Q: The target is a DUF2750 domain-containing protein: MKITNKEIEAVSQLEAFQRYEYFIKRVADSEKMYTLVDENGTFAIADIENSAVLSVWSASEFAEENVVDEWRSFSVKEITLEEFEEEIIDMIEKNNWVMNVFSIKGKSGFIVDINEFAKDLSIEMQKYH

The starting nanobody, numbered sequentially rather than by an antibody scheme, is: QVQLVESGGGSVQAGGSLRLSCAASGNTFGIRAVGWFRQAPGKEREGVAALRTRSGTTYYADSVKGRFTVSLDNAKNTVYLQMNSLKPEDTALYYCAAVFLLGASKALRADKYQYWGQGTQVTVSA

Predicted structure:
């Protein structure tokens, strides 16, 4: 289901933790998230305060708004929860990445480690029967 | 609120077989992995086998590969552990556990699992 322009505008005005809560609810329901990759399929990794961060969004429309400036040559990649569990969690842990959830132009996302992210998502997923 | 109940434990001579069951009830929709763990007296709890409920991917500790098989019956909300060629060192209290999100490399790590059963005893005599 494609999100509306009204929803995009409303969510973009939220603060980082509120965008994180929105992300968790949407991903628990859709079982998908989105990130950016270069032409070789390499994830877009940024540095924030000496931490390497992986940026994720709940919908492709949000990720596309971040294909600008230093990320202009990057593409949006969908990650299913199955792919996240089988491949990405290990990659995050091996490289000591943290999650940068739902950044927007001019504002960082909510910074969270993979263990806290997994707990929050797991709790939300229990609400969906 | 997920409830897990193990059954099928008991005593058997070395070389024998047992089949453990883990019946899940409550809000089980969305459980994405189930694992089997064991704890012998004076030892730390260790992962034995795990199964991803959606893909069927399985994980085994090296000590049980080729002897133990984990499987799922979706219709009964039950995960099984078939234990063949049992050895005295398999003697332990066996637990099943469930989780909603699990990474592959740590699939046998007890600290990654959220819901736990009460355990069922397996005793293997020489």
């Amino acid at each position: 289901m494609k999100i509306t322009n009204k929803e995009i505008e409303a969510v973009s005005q939220l603060e980082a933790f509120q965008r994180y809560e929105y992300f968790i609810k949407r991903v628990a329901d859709s079982e998908k998230m989105y990130t950016l990759v270069d032409e070789n399929g390499t994830f877009a990794i940024a540095d924030i305060e000496n931490s390497a961060v992986l940026s994720v969004w709940s919908a492709s429309e949000f990720a596309e708004e971040n294909v600008v400036d230093e990320w202009r040559s990057f593409s949006v990649k969908e990650i299913t929860l199955e792919e996240f569990e089988e491949e990405i969690i290990d990659m995050i842990e091996k490289n000591n990445w943290v999650m940068n959830v739902f950044s927007i132009k001019g504002k960082s996302g909510f910074i969270v480690d993979i263990n806290e992210f997994a707990k929050d998502l797991s709790i939300e997923m229990q609400k969906y029967h | 609120q997920v409830q897990l109940v193990e059954s099928g434990g008991g005593s058997v001579q070395a070389g024998g077989s047992l089949r453990l069951s883990c019946a899940a009830s409550g809000n089980t929709f969305g459980i994405r992995a189930v694992g089997w763990f064991r704890q012998a007296p004076g030892k730390e709890r260790e992962g034995v086998a795990a199964l991803r409920t959606r893909s069927g991917t399985t994980y085994y500790a090296d000590s049980v590969k080729g002897r133990f098989t984990v499987s799922l019956d979706n219709a009964k909300n039950t995960v099984y552990l078939q234990m063949n060629s049992l050895k005295p060192e398999d003697t332990a209290l066996y637990y099943c556990a469930a989780v909603f999100l699990l990474g592959a490399s740590k699939a046998l790590r007890a600290d990654k699992y959220q819901y736990w059963g009460q355990g069922t005893q397996v005793t293997v005599s020489a």

A: All structures here are computed, so every effect on binding is a prediction, not a measurement.

Q: The first trial is p.Leu101Tyr, in CDR3. The binder's leucine nestles among target Leu81, Phe84, Glu85, Ile89 and Ala118. Is the variant predicted to bind more strongly?

A: No, it appears to bind far more weakly in the prediction, and the starting design remains the current lead. No reliable pose emerges. Tyrosine is probably too bulky for this largely hydrophobic pocket.

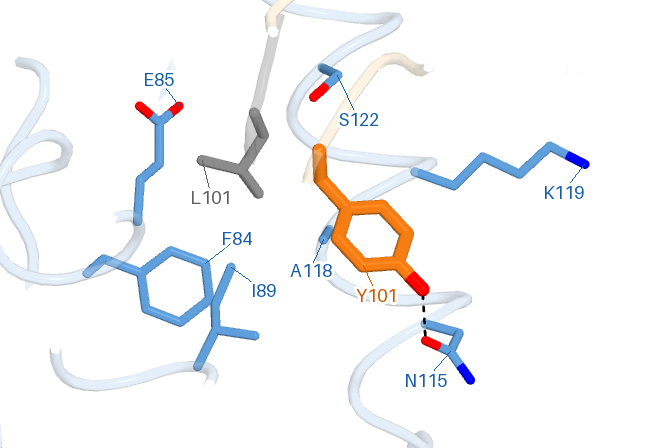
The p.Leu101Tyr replacement, with the old side chain gray, the new one orange, and target residues including Phe84, Ile89 and Ala118 blue. Here and below, any dashes link polar atoms that lie close in one sampled model; the description keeps to bonds found in a majority of the models.

Q: Take p.Phe100Arg, p.Ala104Gly and p.Lys112Arg, all in CDR3. Phe100 rests on target Ser122, Met125 and Gln126. Ala104 meets target Glu85 backbone to backbone and touches Glu86, while Lys112 pairs with target Glu93 and hydrogen-bonds to Asn115. What happens to binding?

A: It is predicted to fall steeply, with no dependable placement. Trading a hydrophobic ring for a charge may hurt, as may loosening the loop with glycine, but the effects cannot be separated.

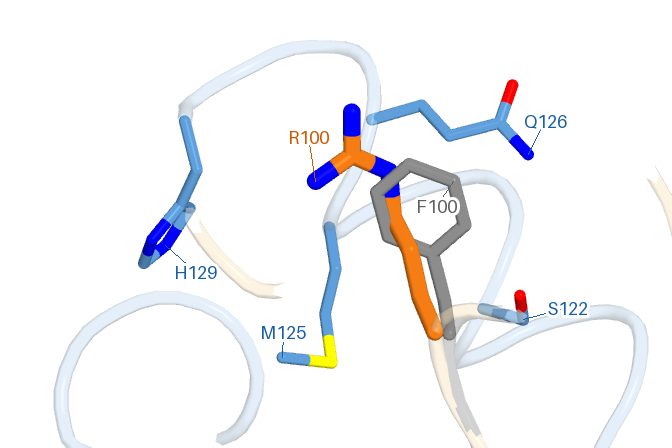
The p.Phe100Arg replacement beside target Ser122, Met125, Gln126 and His129.

Q: In CDR1, Phe29 touches target His129; in CDR2, Ser55 hydrogen-bonds to target Glu82; in CDR3, Ser105 hydrogen-bonds to target Asp90. If the current lead acquires p.Phe29Tyr, p.Ser55Lys and p.Ser105Asp, which way does predicted binding move?

A: Upward, most likely, and all three are carried forward. Tyr29 lies against target Met125 and His129 and hydrogen-bonds to Glu31, while Lys55 rests on target Glu82. Asp105 keeps a backbone hydrogen bond to target Asp90, despite their like charges. The tyrosine hydroxyl and a positive charge near an acidic surface plausibly help, though neither is isolated here.

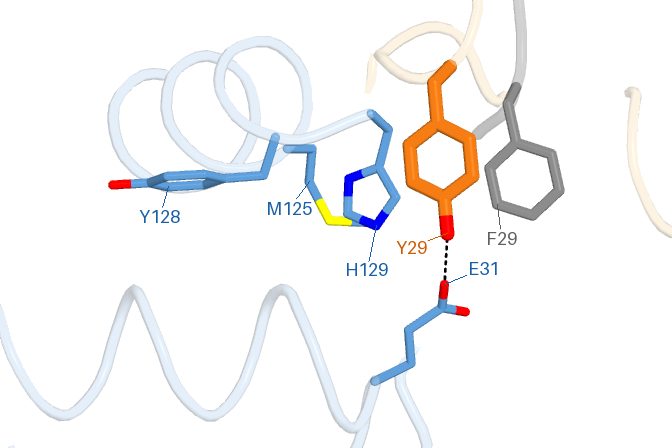
The p.Phe29Tyr replacement with target Glu31, Met125, Tyr128 and His129.

Q: Gly30 in CDR1 only grazes target Ser122 and Gln126. How does p.Gly30Thr alter recognition?

A: Predicted recognition worsens, so glycine stays. Thr30 presses against target Met125 and Gln126, but binder Arg32 loses its salt bridge to target Glu31 and its contact with Leu81. Branching so near the backbone may disturb the loop.

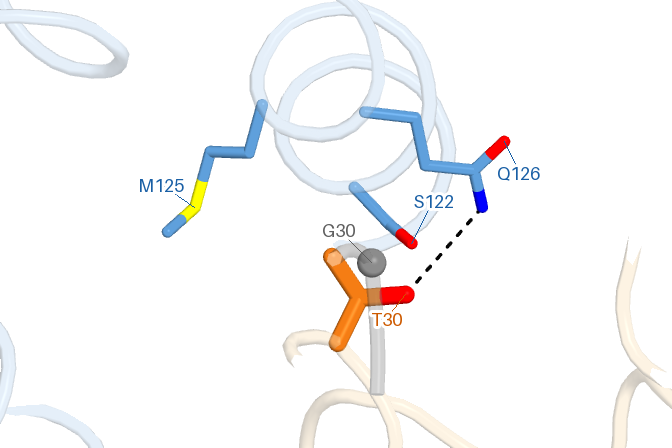
The p.Gly30Thr replacement near target Ser122, Met125 and Gln126.

Q: Asn27 in CDR1 hydrogen-bonds to the backbone of target Gln126, and binder Asp105 sits against target Asp90. Suppose I claim that p.Asn27Thr with p.Asp105Tyr beats the current lead. Do you agree?

A: I disagree; predicted binding is much worse, and the pose is uncertain. Threonine may not reach that backbone, or tyrosine may crowd the CDR3 contact.

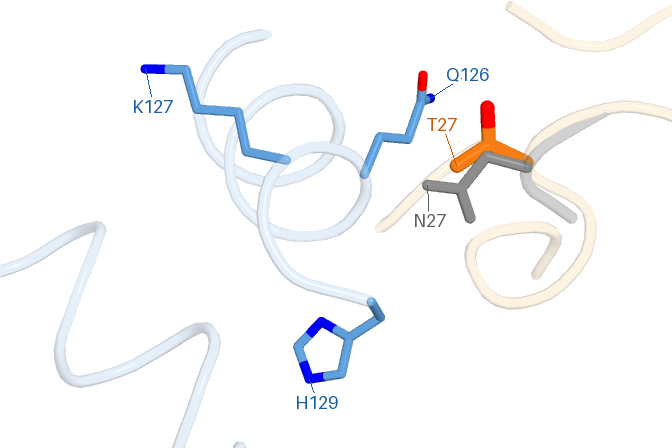
The p.Asn27Thr replacement with target Gln126, Lys127 and His129.

Q: Arg32 in CDR1 forms salt bridges with target Glu31 and Glu85 and touches Leu81; binder Asp105 adjoins target Asp90. How would you classify p.Arg32Tyr with p.Asp105Leu?

A: As strongly affinity-reducing in the prediction, with no trustworthy pose. Removing a positive charge from between glutamates is a plausible cause, although the leucine may contribute.

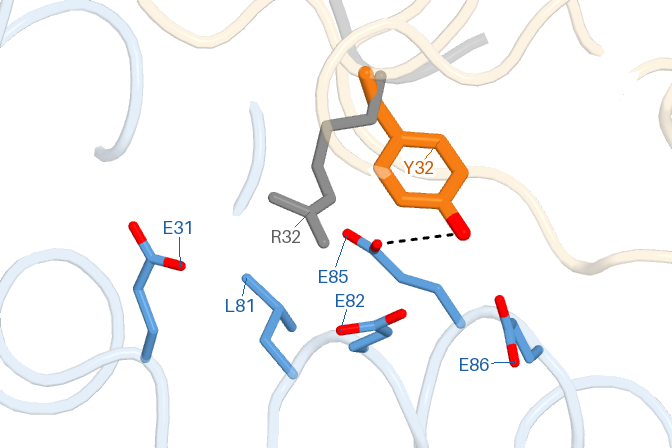
The p.Arg32Tyr replacement among target Glu31, Leu81, Glu82 and Glu85.

Q: Consider p.Tyr29Thr, p.Lys55His and p.Asp105Arg. Tyr29 contacts target Glu31, Met125 and His129, Lys55 touches target Glu82, and Asp105 touches target Asp90. Is stronger binding predicted?

A: No, it is predicted to be far weaker, and no convincing complex forms. Arginine might seem a natural partner for target Asp90, but any benefit could be swamped by losing the tyrosine ring and the lysine's charge.

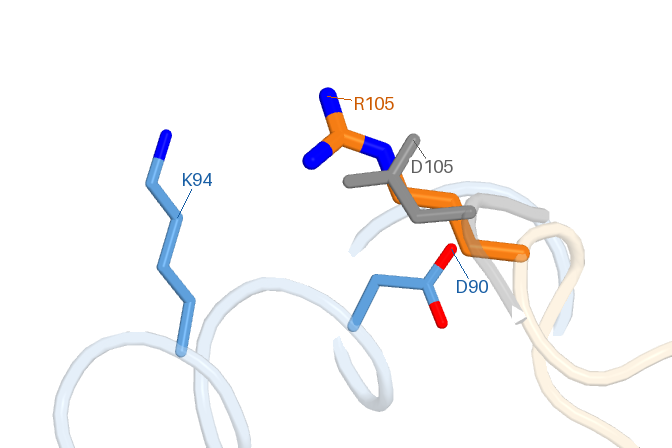
The p.Asp105Arg replacement beside target Asp90 and Lys94.

Q: In the current lead, Phe100 covers target Leu81, Leu121, Ser122 and Met125. What happens to binding with p.Phe100Met?

A: It is expected to go down. Met100 touches target Ser122 and Gln126 but leaves the hydrophobic residues, and neighbouring binder Leu101 loses target Phe84. A broad, rigid ring probably fills this patch better than a flexible chain.

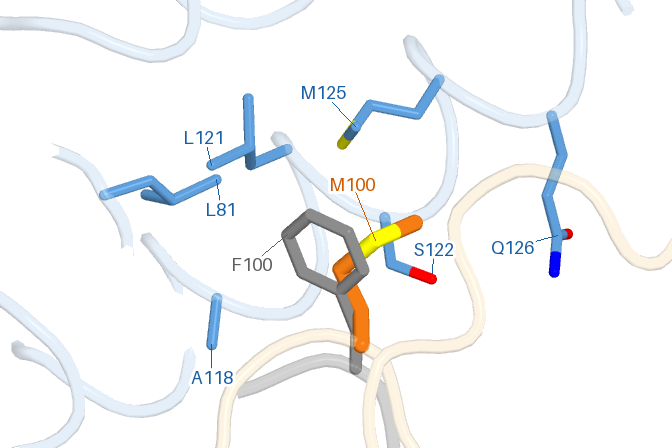
The p.Phe100Met replacement with target Leu81, Leu121, Ser122, Met125 and Gln126.

Q: Binder Tyr29 hydrogen-bonds to target Glu31 and leans on Met125 and His129. If the current lead acquires p.Tyr29Met, where does binding move?

A: Downward, according to the prediction. Met29 retains only target His129. Since this replacement comes alone, it supports the idea that tyrosine's combination of ring and hydroxyl is useful here.

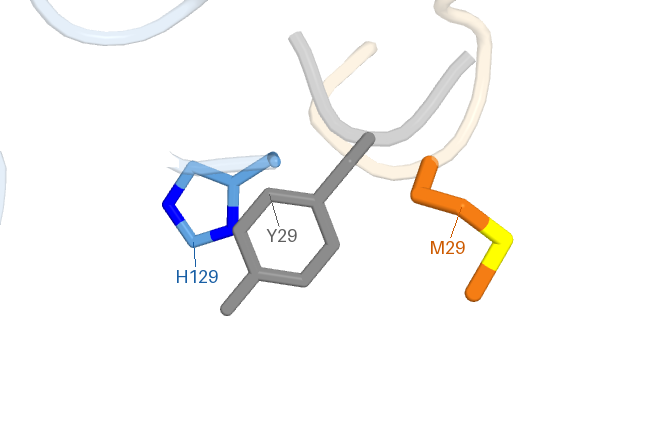
The p.Tyr29Met replacement beside target His129.

Q: Gly103 in CDR3 brushes past target Glu85, Ile89 and Asp90. How does p.Gly103Pro alter recognition?

A: Predicted recognition worsens sharply, and the current lead keeps its glycine. Pro103 does rest against target Ile89 and Glu93, but binder Asp105 loses its backbone hydrogen bond to target Asp90 and comes near another negative charge, target Glu93. Proline restricts the backbone and has no amide hydrogen, so it may prevent a turn that glycine makes easily.

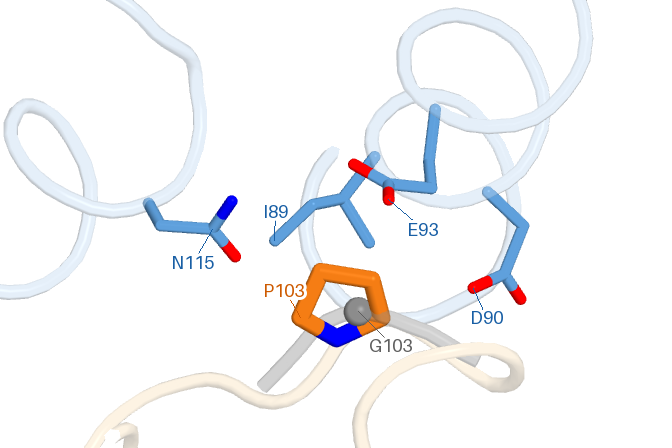
The p.Gly103Pro replacement with target Ile89, Asp90, Glu93 and Asn115.

Q: Binder Gly30 skims target Ser122 and Gln126, and Tyr115 in CDR3 hydrogen-bonds to that same glutamine. Would you agree or disagree that p.Gly30Asp with p.Tyr115His makes a better binder than the current lead?

A: I agree; it is predicted to bind better, and both replacements join the current lead. Asp30 hydrogen-bonds to target Ser122 and Gln126, whereas His115 makes no persistent target contact. Binder Arg52 also settles against target Glu85 and Glu86. A carboxylate accepting hydrogen bonds from serine and glutamine is an appealing explanation, but histidine's share is unknown.

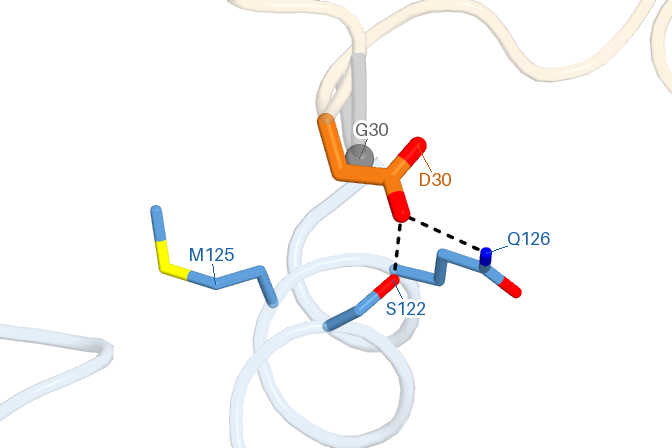
The p.Gly30Asp replacement beside target Ser122, Met125 and Gln126.

Q: Leu102 in CDR3 makes only glancing contact with target Glu85 and Ile89. Is p.Leu102Val affinity-enhancing, affinity-reducing or neutral?

A: It is predicted to be affinity-enhancing, and valine is carried forward. Val102 meets the same two residues just as lightly, so its own contacts do not explain the gain. Elsewhere, binder Arg52 gains a hydrogen bond to the backbone of target Glu85, while binder Arg32 and Leu101 no longer press against that glutamate. The shorter side chain may act indirectly, through the shape of the loop.

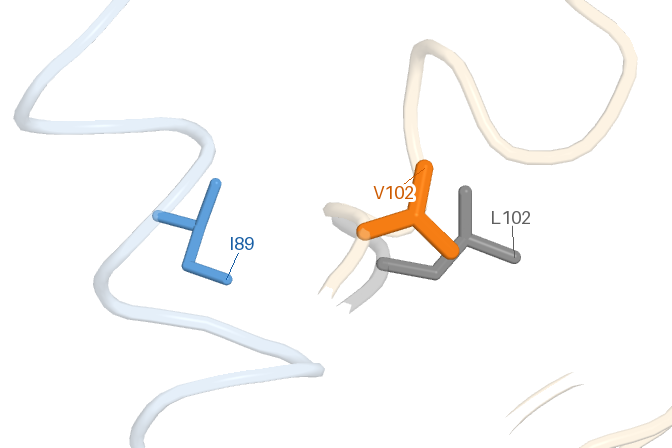
The p.Leu102Val replacement near target Ile89.

Q: Binder Val102 hardly meets target Glu85 and Ile89, while binder Asp105 lies against target Asp90 and shares a backbone hydrogen bond with it. Is the variant with p.Val102Tyr and p.Asp105Tyr predicted to bind more strongly?

A: No, its computed binding is far weaker, and it cannot be placed with confidence. Two large rings may be more than this stretch of CDR3 can accommodate against the target, though either alone could be responsible.

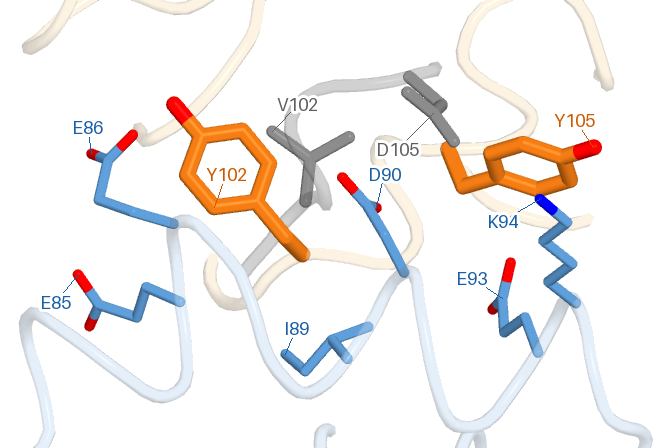
The p.Val102Tyr and p.Asp105Tyr replacements with target Glu85, Ile89, Asp90 and Glu93.

Q: Now take p.Tyr29Ser, p.Asp30Ser and p.Leu101Phe. Tyr29 spans target Glu31, Met125 and His129, Asp30 hydrogen-bonds to target Ser122 and Gln126, and Leu101 sits among target Leu81, Phe84 and Ala118. What happens to binding?

A: It is expected to drop a long way. Ser29 hydrogen-bonds only to the backbone of target Met125, and Ser30 keeps target Gln126 but loses Ser122. Phe101 actually touches more of the target than leucine does, adding Glu85, Ile89, Phe117 and Leu121. Those extra contacts may reflect crowding, or the losses in CDR1 may simply outweigh them.

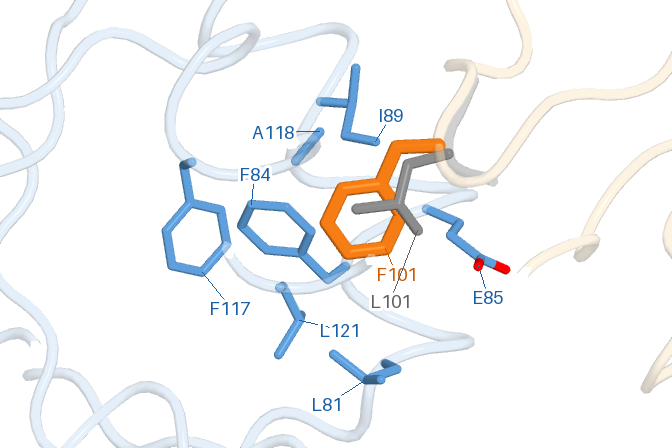
The p.Leu101Phe replacement among target Leu81, Phe84, Ile89, Phe117, Ala118 and Leu121.

Q: Binder Asp30 engages target Ser122 and Gln126, and binder Arg32 now forms salt bridges with target Glu31, Glu82 and Glu85. If the current lead acquires p.Asp30Tyr and p.Arg32Phe, which way does binding move?

A: Steeply downward, the prediction suggests, and the binder shifts on the target. Tyr30 takes up target Glu31, Met125 and His129, while binder Tyr29 loses its hold on the first two. Phe32 merely rests on target Glu85. An uncharged ring cannot replace arginine's salt bridges, and the adjacent tyrosines may be competing for one site.

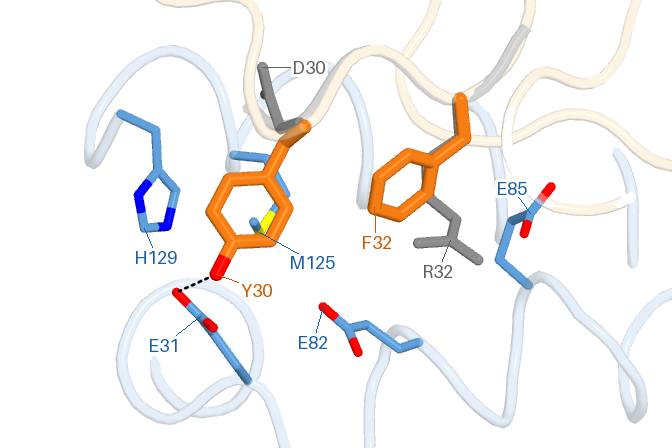
The p.Asp30Tyr and p.Arg32Phe replacements with target Glu31, Glu82, Glu85, Met125 and His129.

Q: In CDR3, Asp105 has its backbone hydrogen bond to target Asp90, and Lys112 forms a salt bridge with target Glu93. How do p.Asp105His and p.Lys112Asn alter recognition?

A: Modelled recognition becomes much worse, and the pose changes. His105 moves over to target Glu93, and Asn112 hydrogen-bonds to target Asn115. The disturbance reaches CDR1, where Asn27 loses its hydrogen bond to target Gln126 and Asp30 its bond to target Ser122. The lysine's salt bridge may help keep the binder aligned, but histidine could also drive the shift.

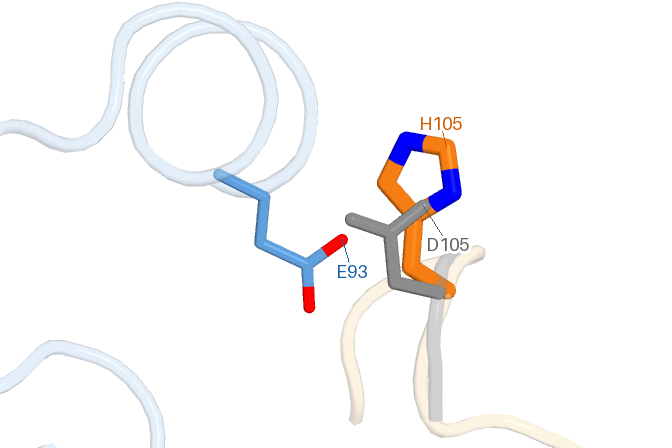
The p.Asp105His replacement beside target Glu93.

Q: Arg52 in CDR2 hydrogen-bonds to the backbone of target Glu85 and forms a salt bridge with Glu86, while binder Lys112 pairs with target Glu93. Suppose I claim that p.Arg52Asn with p.Lys112Val improves on the current lead. Do you agree?

A: I disagree; it is predicted to bind far worse, in a displaced pose. Asn52 scarcely reaches target Glu85, Val112 leans on target Asn115, and binder Arg32 loses target Glu31 and Leu81. Removing two long, positive side chains from an acidic interface is the likely cause, though their shares are unknown.

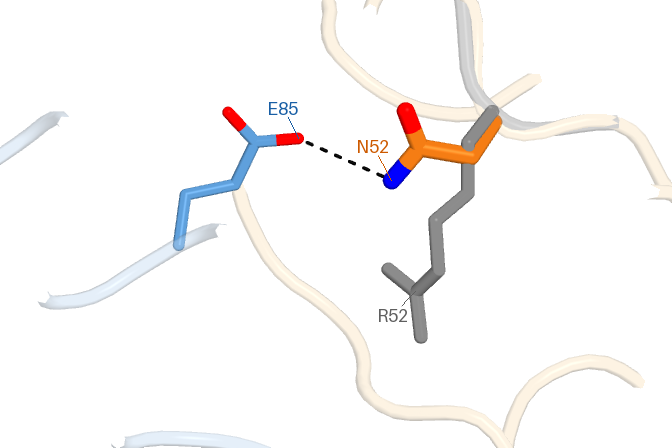
The p.Arg52Asn replacement near target Glu85.

Q: Which design is best overall?

A: It is the current lead, carrying p.Phe29Tyr, p.Gly30Asp, p.Ser55Lys, p.Leu102Val, p.Ser105Asp and p.Tyr115His. It is predicted to bind far better than the starting design, and its interface is modelled with confidence. Its sequence is: QVQLVESGGGSVQAGGSLRLSCAASGNTYDIRAVGWFRQAPGKEREGVAALRTRKGTTYYADSVKGRFTVSLDNAKNTVYLQMNSLKPEDTALYYCAAVFLVGADKALRADKYQHWGQGTQVTVSA

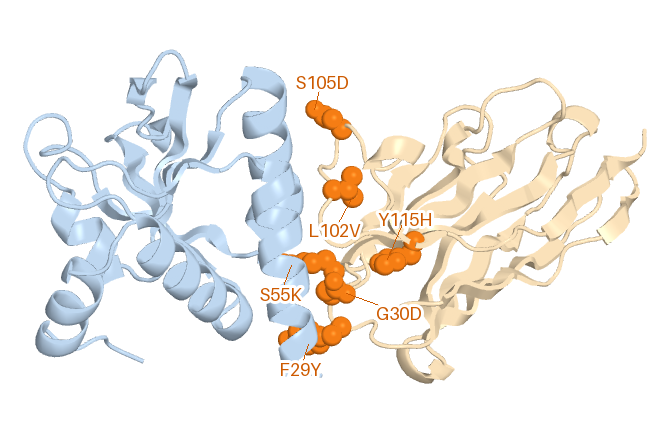
The whole final complex, with the target pale blue, the binder pale orange, and the side chains that differ from the start as orange spheres.

Q: What does this target want from a binder?

A: The predictions favor a snug hydrophobic centre flanked by positive charges. At the centre, binder Phe100 lays a ring over target Leu121 and Met125, and binder Leu101 fits among target Leu81, Phe84 and Ala118. Around them, binder Arg32 and Arg52 meet the cluster of target Glu31, Glu82, Glu85 and Glu86, with binder Lys55 alongside, while binder Lys106 and Lys112 pair with target Glu93.

In CDR1, they favor tyrosine at position 29, linking target Glu31, Met125 and His129, and short polar side chains such as Asn27 and Asp30 for hydrogen bonds around target Ser122 and Gln126. In CDR3, they favor valine over leucine at 102, glycine over proline at 103, and a backbone that stays against target Asp90. Binder Asp105 is compatible with that arrangement, but it is never changed alone, so its charge cannot be called an advantage.

The predictions argue against removing the rings at binder positions 29 and 100, stiffening the CDR3 turn, or putting threonine at 30 or tyrosine at 101. Less directly, since those replacements come in combinations, they also warn against bulky side chains at 102 and 105 and against giving up the positive charges at 32, 52 and 112.